The target is a DUF1801 domain-containing protein from Bacteroidota.

Target sequence: MASSKPQTIDDYMAAFPQSTQQAMQVVRDTIHSALPGLEETISYAIPAFKSKGKCLVYFAGYKTHVGMYPVPTAHPALSKAYEGYKTSGKGAVQFPLNKKMPVALIKKTVKLMYVEQLQKLKG

Starting minibinder: REPTAEDLREARRLRDEGEELPTIAFDIIEDAIEDGDSGEELAEVIRDVIEAFEDFLEKLRRFRERFRQ

Nothing here rests on a binding measurement: the structures and the effects are all predicted.

We begin with three swaps in the binder: R to E at position 13, D to S at position 27, and F to Y at position 63. Only D27 has steady contacts, lying against target Y69 and A92. Our model suggests that the combination enhances recognition of the target, so it becomes the parent sequence. S27 keeps Y69, E13 just reaches target K54, and Y63 stays off the interface. An acid may suit that lysine better than arginine does, but we cannot separate the three effects.

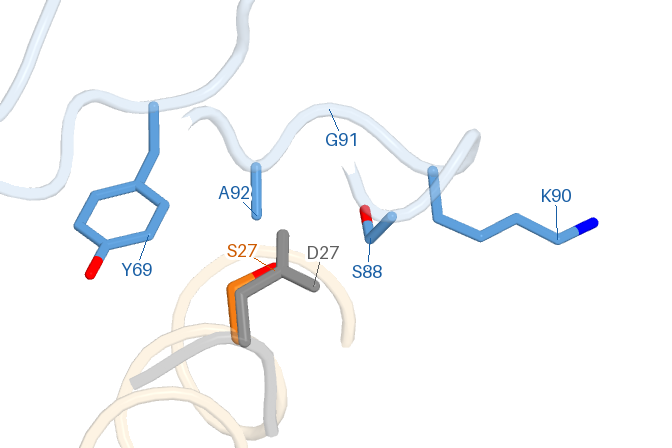
D to S at position 27 near target Y69 and A92, with the old side chain gray, the new one orange and target residues blue. These views use one predicted model apiece and draw its polar contacts as dashes; the description keeps to bonds found in a majority of the models.

Now take D to W at position 31. This aspartate sits on the first helix against target Y62, H65 and Y69, and hydrogen-bonds to Y69 and Q94. Carrying this swap, the binder is severely impaired in predicted binding, and the parent sequence stays. No reliable bound structure emerges. A large indole probably cannot fit where the small carboxylate makes its bonds.

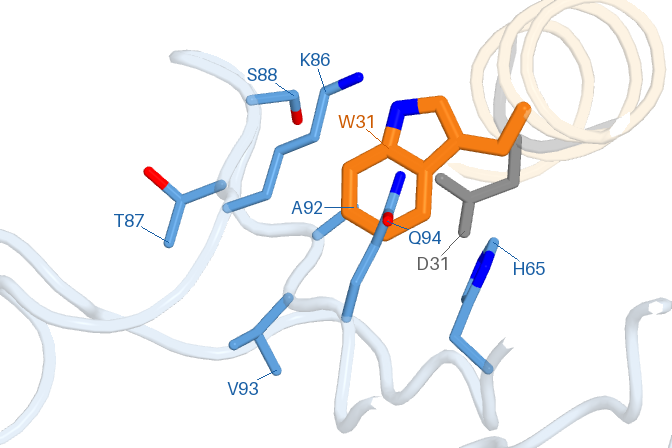
D to W at position 31, with target H65, K86 and Q94.

Next come D to T at position 16, I to L at position 24, and A to N at position 32. D16 forms a salt bridge with target K54, I24 nestles among Y44, Y58, Y69 and P70, and A32 grazes Y62. This binder is predicted to hold the target far more loosely, so we drop it. The model cannot place it with confidence. Leucine's different branching might fit the tyrosine cluster poorly, though either partner swap could be responsible.

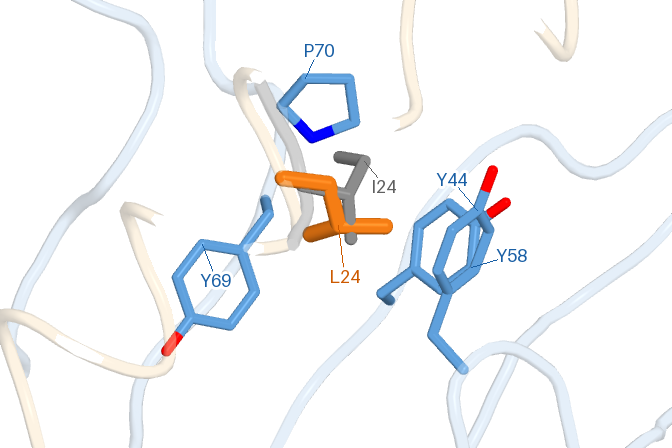
I to L at position 24, among target Y44, Y58, Y69 and P70.

Consider A to G at position 25, L to V at position 42, and D to N at position 48. A25 leans on target Y44, D48 on the second helix meets target A45, and L42 has no lasting contact. The variant shows better predicted binding and becomes the parent sequence. N48 keeps A45, G25 only skims Y44, and V42 stays clear, while binder I28 and D35 lose some contact. The contacts do not explain the gain, though a neutral amide may be easier to bury than a charge.

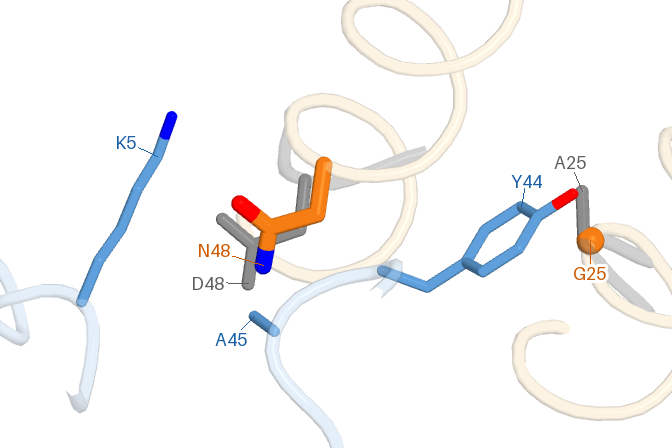
D to N at position 48 and A to G at position 25, near target Y44 and A45.

Here we have I to V at position 24, I to L at position 28, and D to A at position 35. I24 fills the tyrosine cluster, I28 touches target Y44 and Y69, and D35 rests against Y62, K63 and H65, hydrogen-bonding to K63 and T64. The computed affinity comes out about even, and we keep the parent sequence. V24 loses Y69, L28 adds target I46, and A35 retains only Y62. Meanwhile binder S27 gains hydrogen bonds to the backbone of target K90, G91 and A92, which may offset the losses.

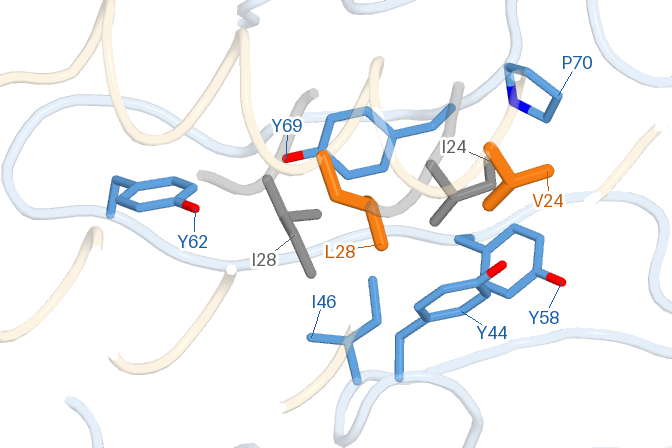
I to V at position 24 and I to L at position 28, with target Y44, I46, Y58 and Y69.

The next variant combines I to L at position 24, D to V at position 31, and R to D at position 47. I24 sits among the target tyrosines, D31 bonds to target Y69 and Q94, and R47 has no steady partner. It probably binds much worse, by our prediction, and is set aside. There is no trustworthy pose to inspect. Valine cannot make the aspartate's hydrogen bonds, a plausible cause, although leucine at 24 is again a suspect.

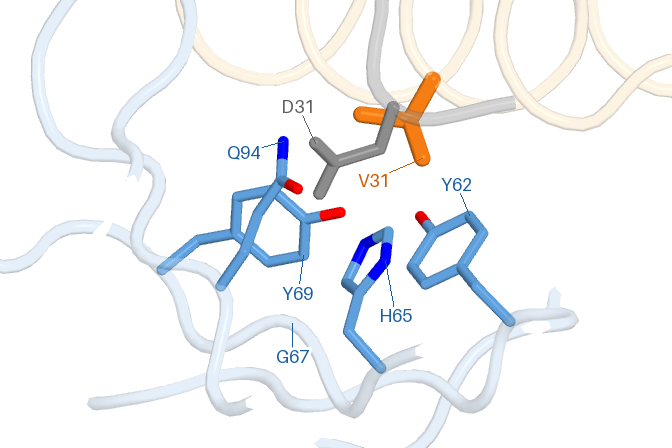
D to V at position 31, with target Y62, H65, Y69 and Q94.

Now we see D to L at position 16, I to V at position 24, and D to T at position 37. D16 by now has no stable contact, I24 occupies the cluster, and D37, in the loop, brushes target Y62 and K63. The model suggests enhanced recognition, and this becomes the parent sequence. L16 lies against Q117, K120 and L121 on a target helix, V24 keeps the whole cluster, and T37 grazes K63. Binder E13 also forms a salt bridge with target K54. The new nonpolar patch at 16 is an attractive explanation, though it is not tested alone.

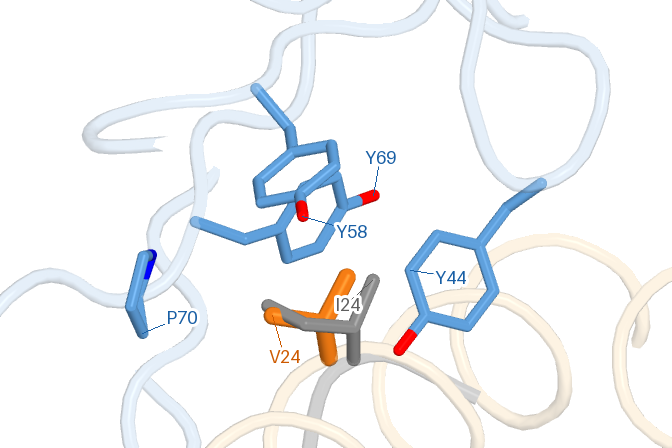
I to V at position 24, among target Y44, Y58, Y69 and P70.

Take E to R at position 20, G to E at position 25, and D to E at position 35. E20 hydrogen-bonds to target Y58, G25 lies close to Y44, and D35 bonds to K63 and T64. With these swaps, predicted binding is badly impaired, and we return to the parent sequence. The complex is too uncertain to read. Reversing the charge at 20, crowding 25 or overreaching at 35 could each do harm.

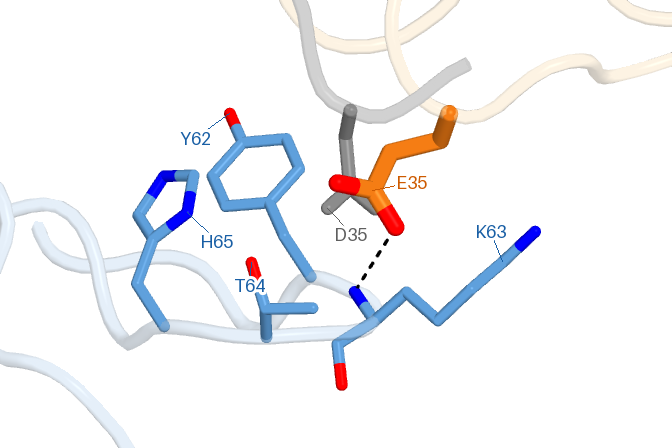
D to E at position 35, beside target Y62, K63, T64 and H65.

Then there are V to A at position 24, D to E at position 31, and V to I at position 49. V24 contacts the cluster, D31 bonds to target Y69 and Q94, and V49 just meets Y44. We predict much looser binding, so none is kept. A24 reaches only Y44. E31 trades the Q94 hydrogen bond for one to target H65, and I49 settles against Y44. Alanine likely leaves the cluster underfilled, and the longer acid may strain the fit.

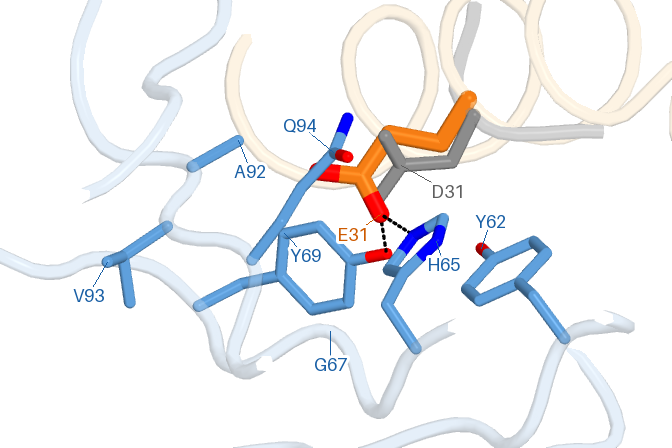
D to E at position 31, with target Y62, H65, Y69 and Q94.

Next we have L to W at position 21, D to W at position 35, and E to I at position 41. L21 rests on target Y44, D35 bonds to the loop at target K63 and T64, and E41 has no regular partner. This variant shows far poorer predicted binding and goes no further. No dependable binding mode appears. Either tryptophan may simply be too bulky for its site.

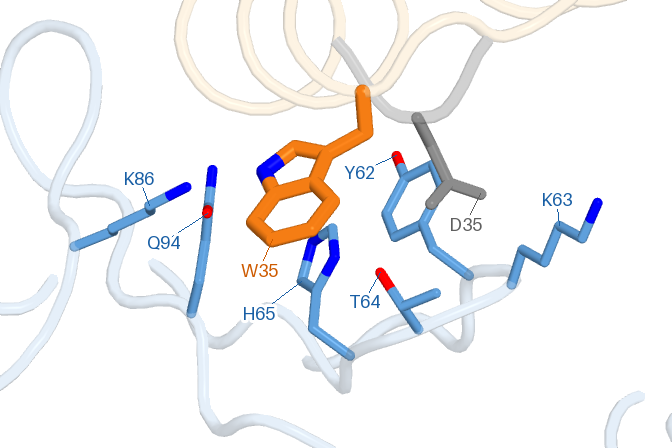
D to W at position 35, near target Y62, K63, T64 and H65.

Now a single swap, T to Q at position 23, where threonine lightly touches target P70, K90 and G91. Predicted affinity comes out level, and the parent sequence stands. Q23 lies against P70 and K90 and hydrogen-bonds to the K90 backbone. That bond may only repay the cost of ordering a flexible side chain and displacing water.

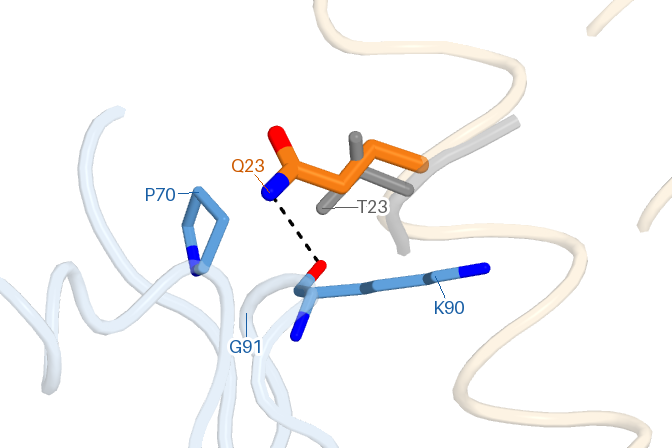
T to Q at position 23, beside target P70, K90 and G91.

Consider E to A at position 20, E to D at position 34, and V to Y at position 49. E20 bonds to target Y58, E34 pairs with K86 and bonds to Q94, and V49 skims Y44. The variant probably binds worse, according to the model, and is left behind. D34 preserves both interactions and Y49 meets Y44, but A20 loses Y58. That loss may contribute, as may the extra bulk at 49.

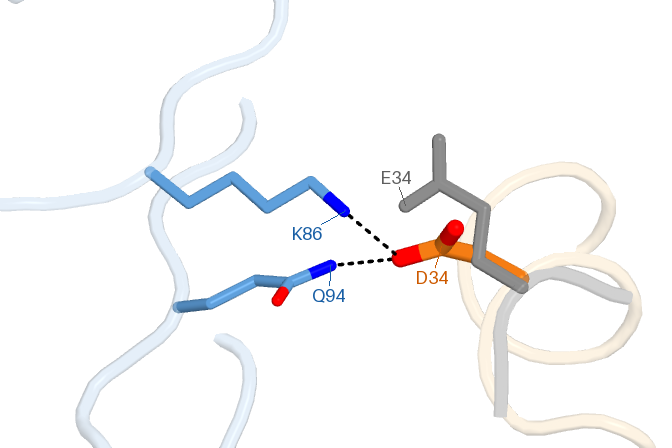
E to D at position 34, with target K86 and Q94.

Here are G to Q at position 25, N to Y at position 48, and E to D at position 51. G25 borders target Y44, N48 rests on Y44 and A45, and E51 grazes K5. Our model suggests that these swaps greatly hinder recognition, so we discard them. Q25 presses on Y44, Y48 leaves Y44 for target S3 and K5 while keeping A45, and D51 loses touch. Despite the new contacts, larger residues may disturb how the helices close around Y44.

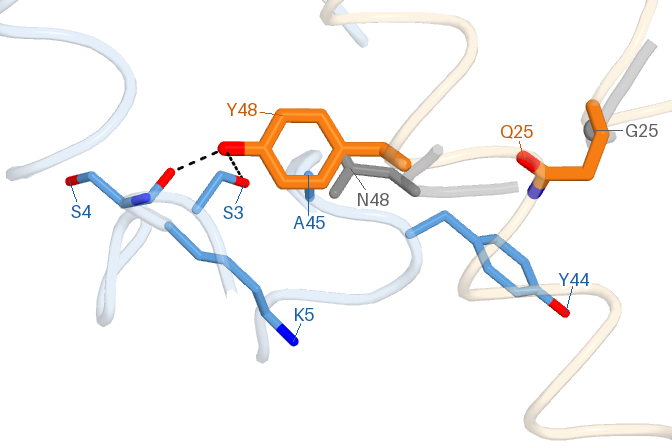
N to Y at position 48 and G to Q at position 25, with target S3, K5, Y44 and A45.

On the second helix, take E to D at position 44, N to I at position 48, and A to S at position 52. Binder E44 brushes target S3, N48 meets target Y44 and A45, and A52 lies on Y44. So changed, the binder is impaired in predicted binding, and the parent sequence remains. D44 loses its faint contact, while I48 and S52 keep the same partners. The contacts say little, though a hydroxyl at 52 may be unwelcome against the aromatic ring.

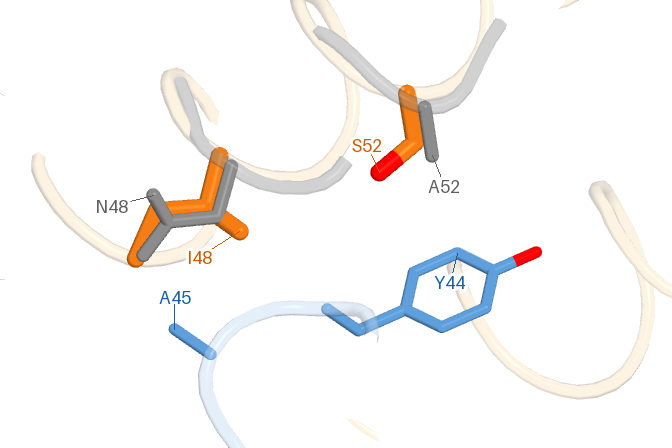
N to I at position 48 and A to S at position 52, against target Y44 and A45.

Next are L to M at position 16, E to N at position 20, and E to W at position 30. L16 covers target Q117, K120 and L121, E20 bonds to Y58, and E30 just reaches S88. This binder is expected to hold the target much as the parent sequence does, and is not adopted. M16 keeps its patch and adds K54, and W30 spreads over target K86, T87, S88, A92 and Q94. But N20 loses Y58, and binder E34 loses its Q94 bond, so gains and losses may cancel.

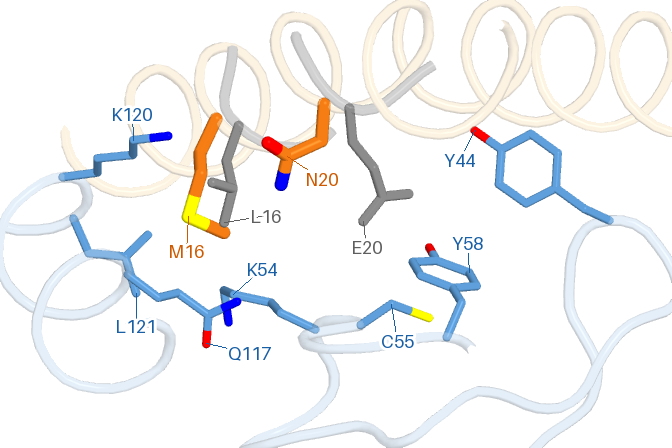
L to M at position 16 and E to N at position 20, near target K54, Y58, K120 and L121.

Now R to M at position 47, where arginine has no steady hold on the target. The variant shows essentially unchanged predicted binding, and we keep arginine. Methionine finds no partner either, suggesting that this position contributes little.

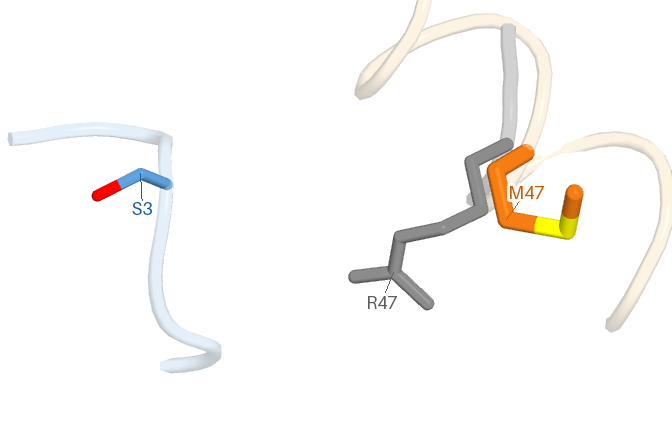
R to M at position 47, with target S3.

Take A to V at position 52, where alanine rests on target Y44. The computed affinity comes out ahead, making this the parent sequence. V52 stays on Y44, and binder V49 now settles against that ring too, while binder L21 lets go. Here the gain belongs to one swap, and a slightly larger nonpolar side chain likely cradles the tyrosine better.

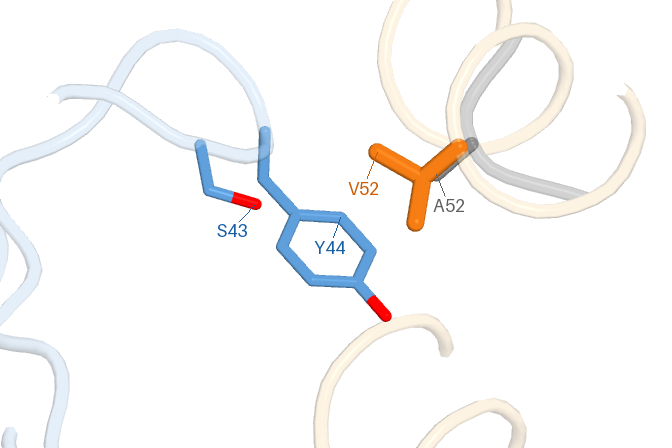
A to V at position 52, with target S43 and Y44.

Consider E to D at position 13, D to F at position 35, and G to W at position 36. E13 pairs with target K54 and touches L121, D35 bonds to the K63 backbone, and G36 bonds to K63 through its own backbone. This variant probably binds far worse, the model says, and is not kept. D13 retains the salt bridge but loses L121, F35 moves to target H65, K86 and Q94, and W36 finds no partner. Binder V24 and S27 also lose Y69, and E20 its Y58 bond, suggesting that bulk near the loop shifts the first helix.

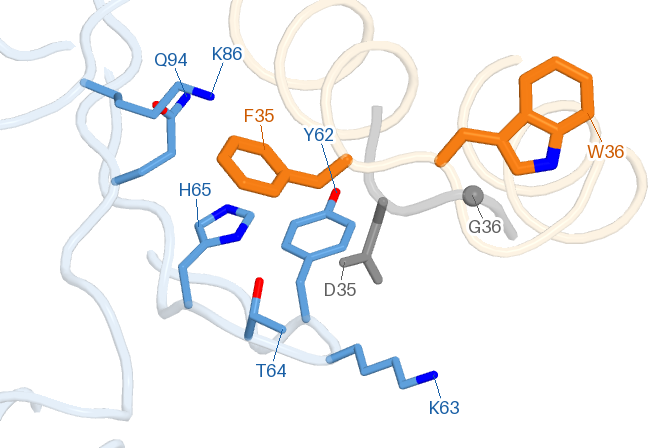
D to F at position 35 and G to W at position 36, near target K63, H65, K86 and Q94.

The best design overall is the variant that introduces V52, with a confidently modelled interface and far better predicted binding than the start. It carries E13, L16, V24, G25, S27, T37, V42, N48, V52 and Y63.

Final sequence: REPTAEDLREARELRLEGEELPTVGFSIIEDAIEDGTSGEEVAEVIRNVIEVFEDFLEKLRRYRERFRQ

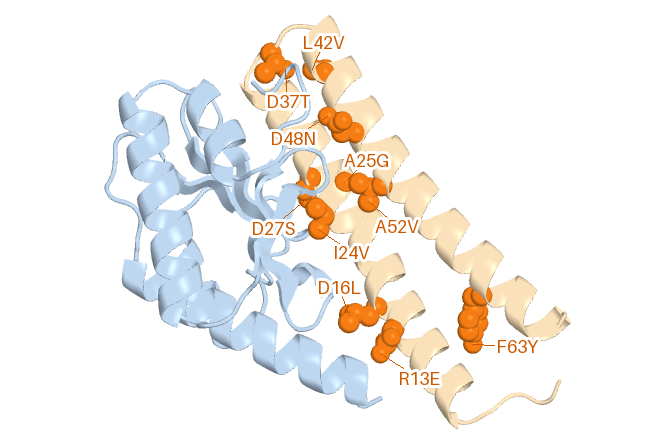
The final complex, with the target pale blue, the binder pale orange and side chains that differ from the start as orange spheres.

So what does this target want? The predictions favor modest nonpolar side chains around its tyrosines: valine or isoleucine at binder position 24 and isoleucine at 28 facing target Y44 and Y69, and valines at 49 and 52 against Y44, with N48 alongside. They also favor leucine, or perhaps methionine, at 16 against the target helix bearing L121.

Around that core, the favored designs place acids: E13 for target K54, E20 for Y58, E34 for K86 and Q94, D35 for the K63 loop, and above all D31 for Y69 and Q94. Every variant replacing D31 fares far worse in the model, though only tryptophan is tested alone.

The predictions argue against bulk at 31 and, less certainly because those swaps come in groups, against large residues at 25, 35 and 36 and against leucine or alanine at 24. The swaps tried at 23 and 47 matter little, and extra contacts alone do not ensure better predicted binding.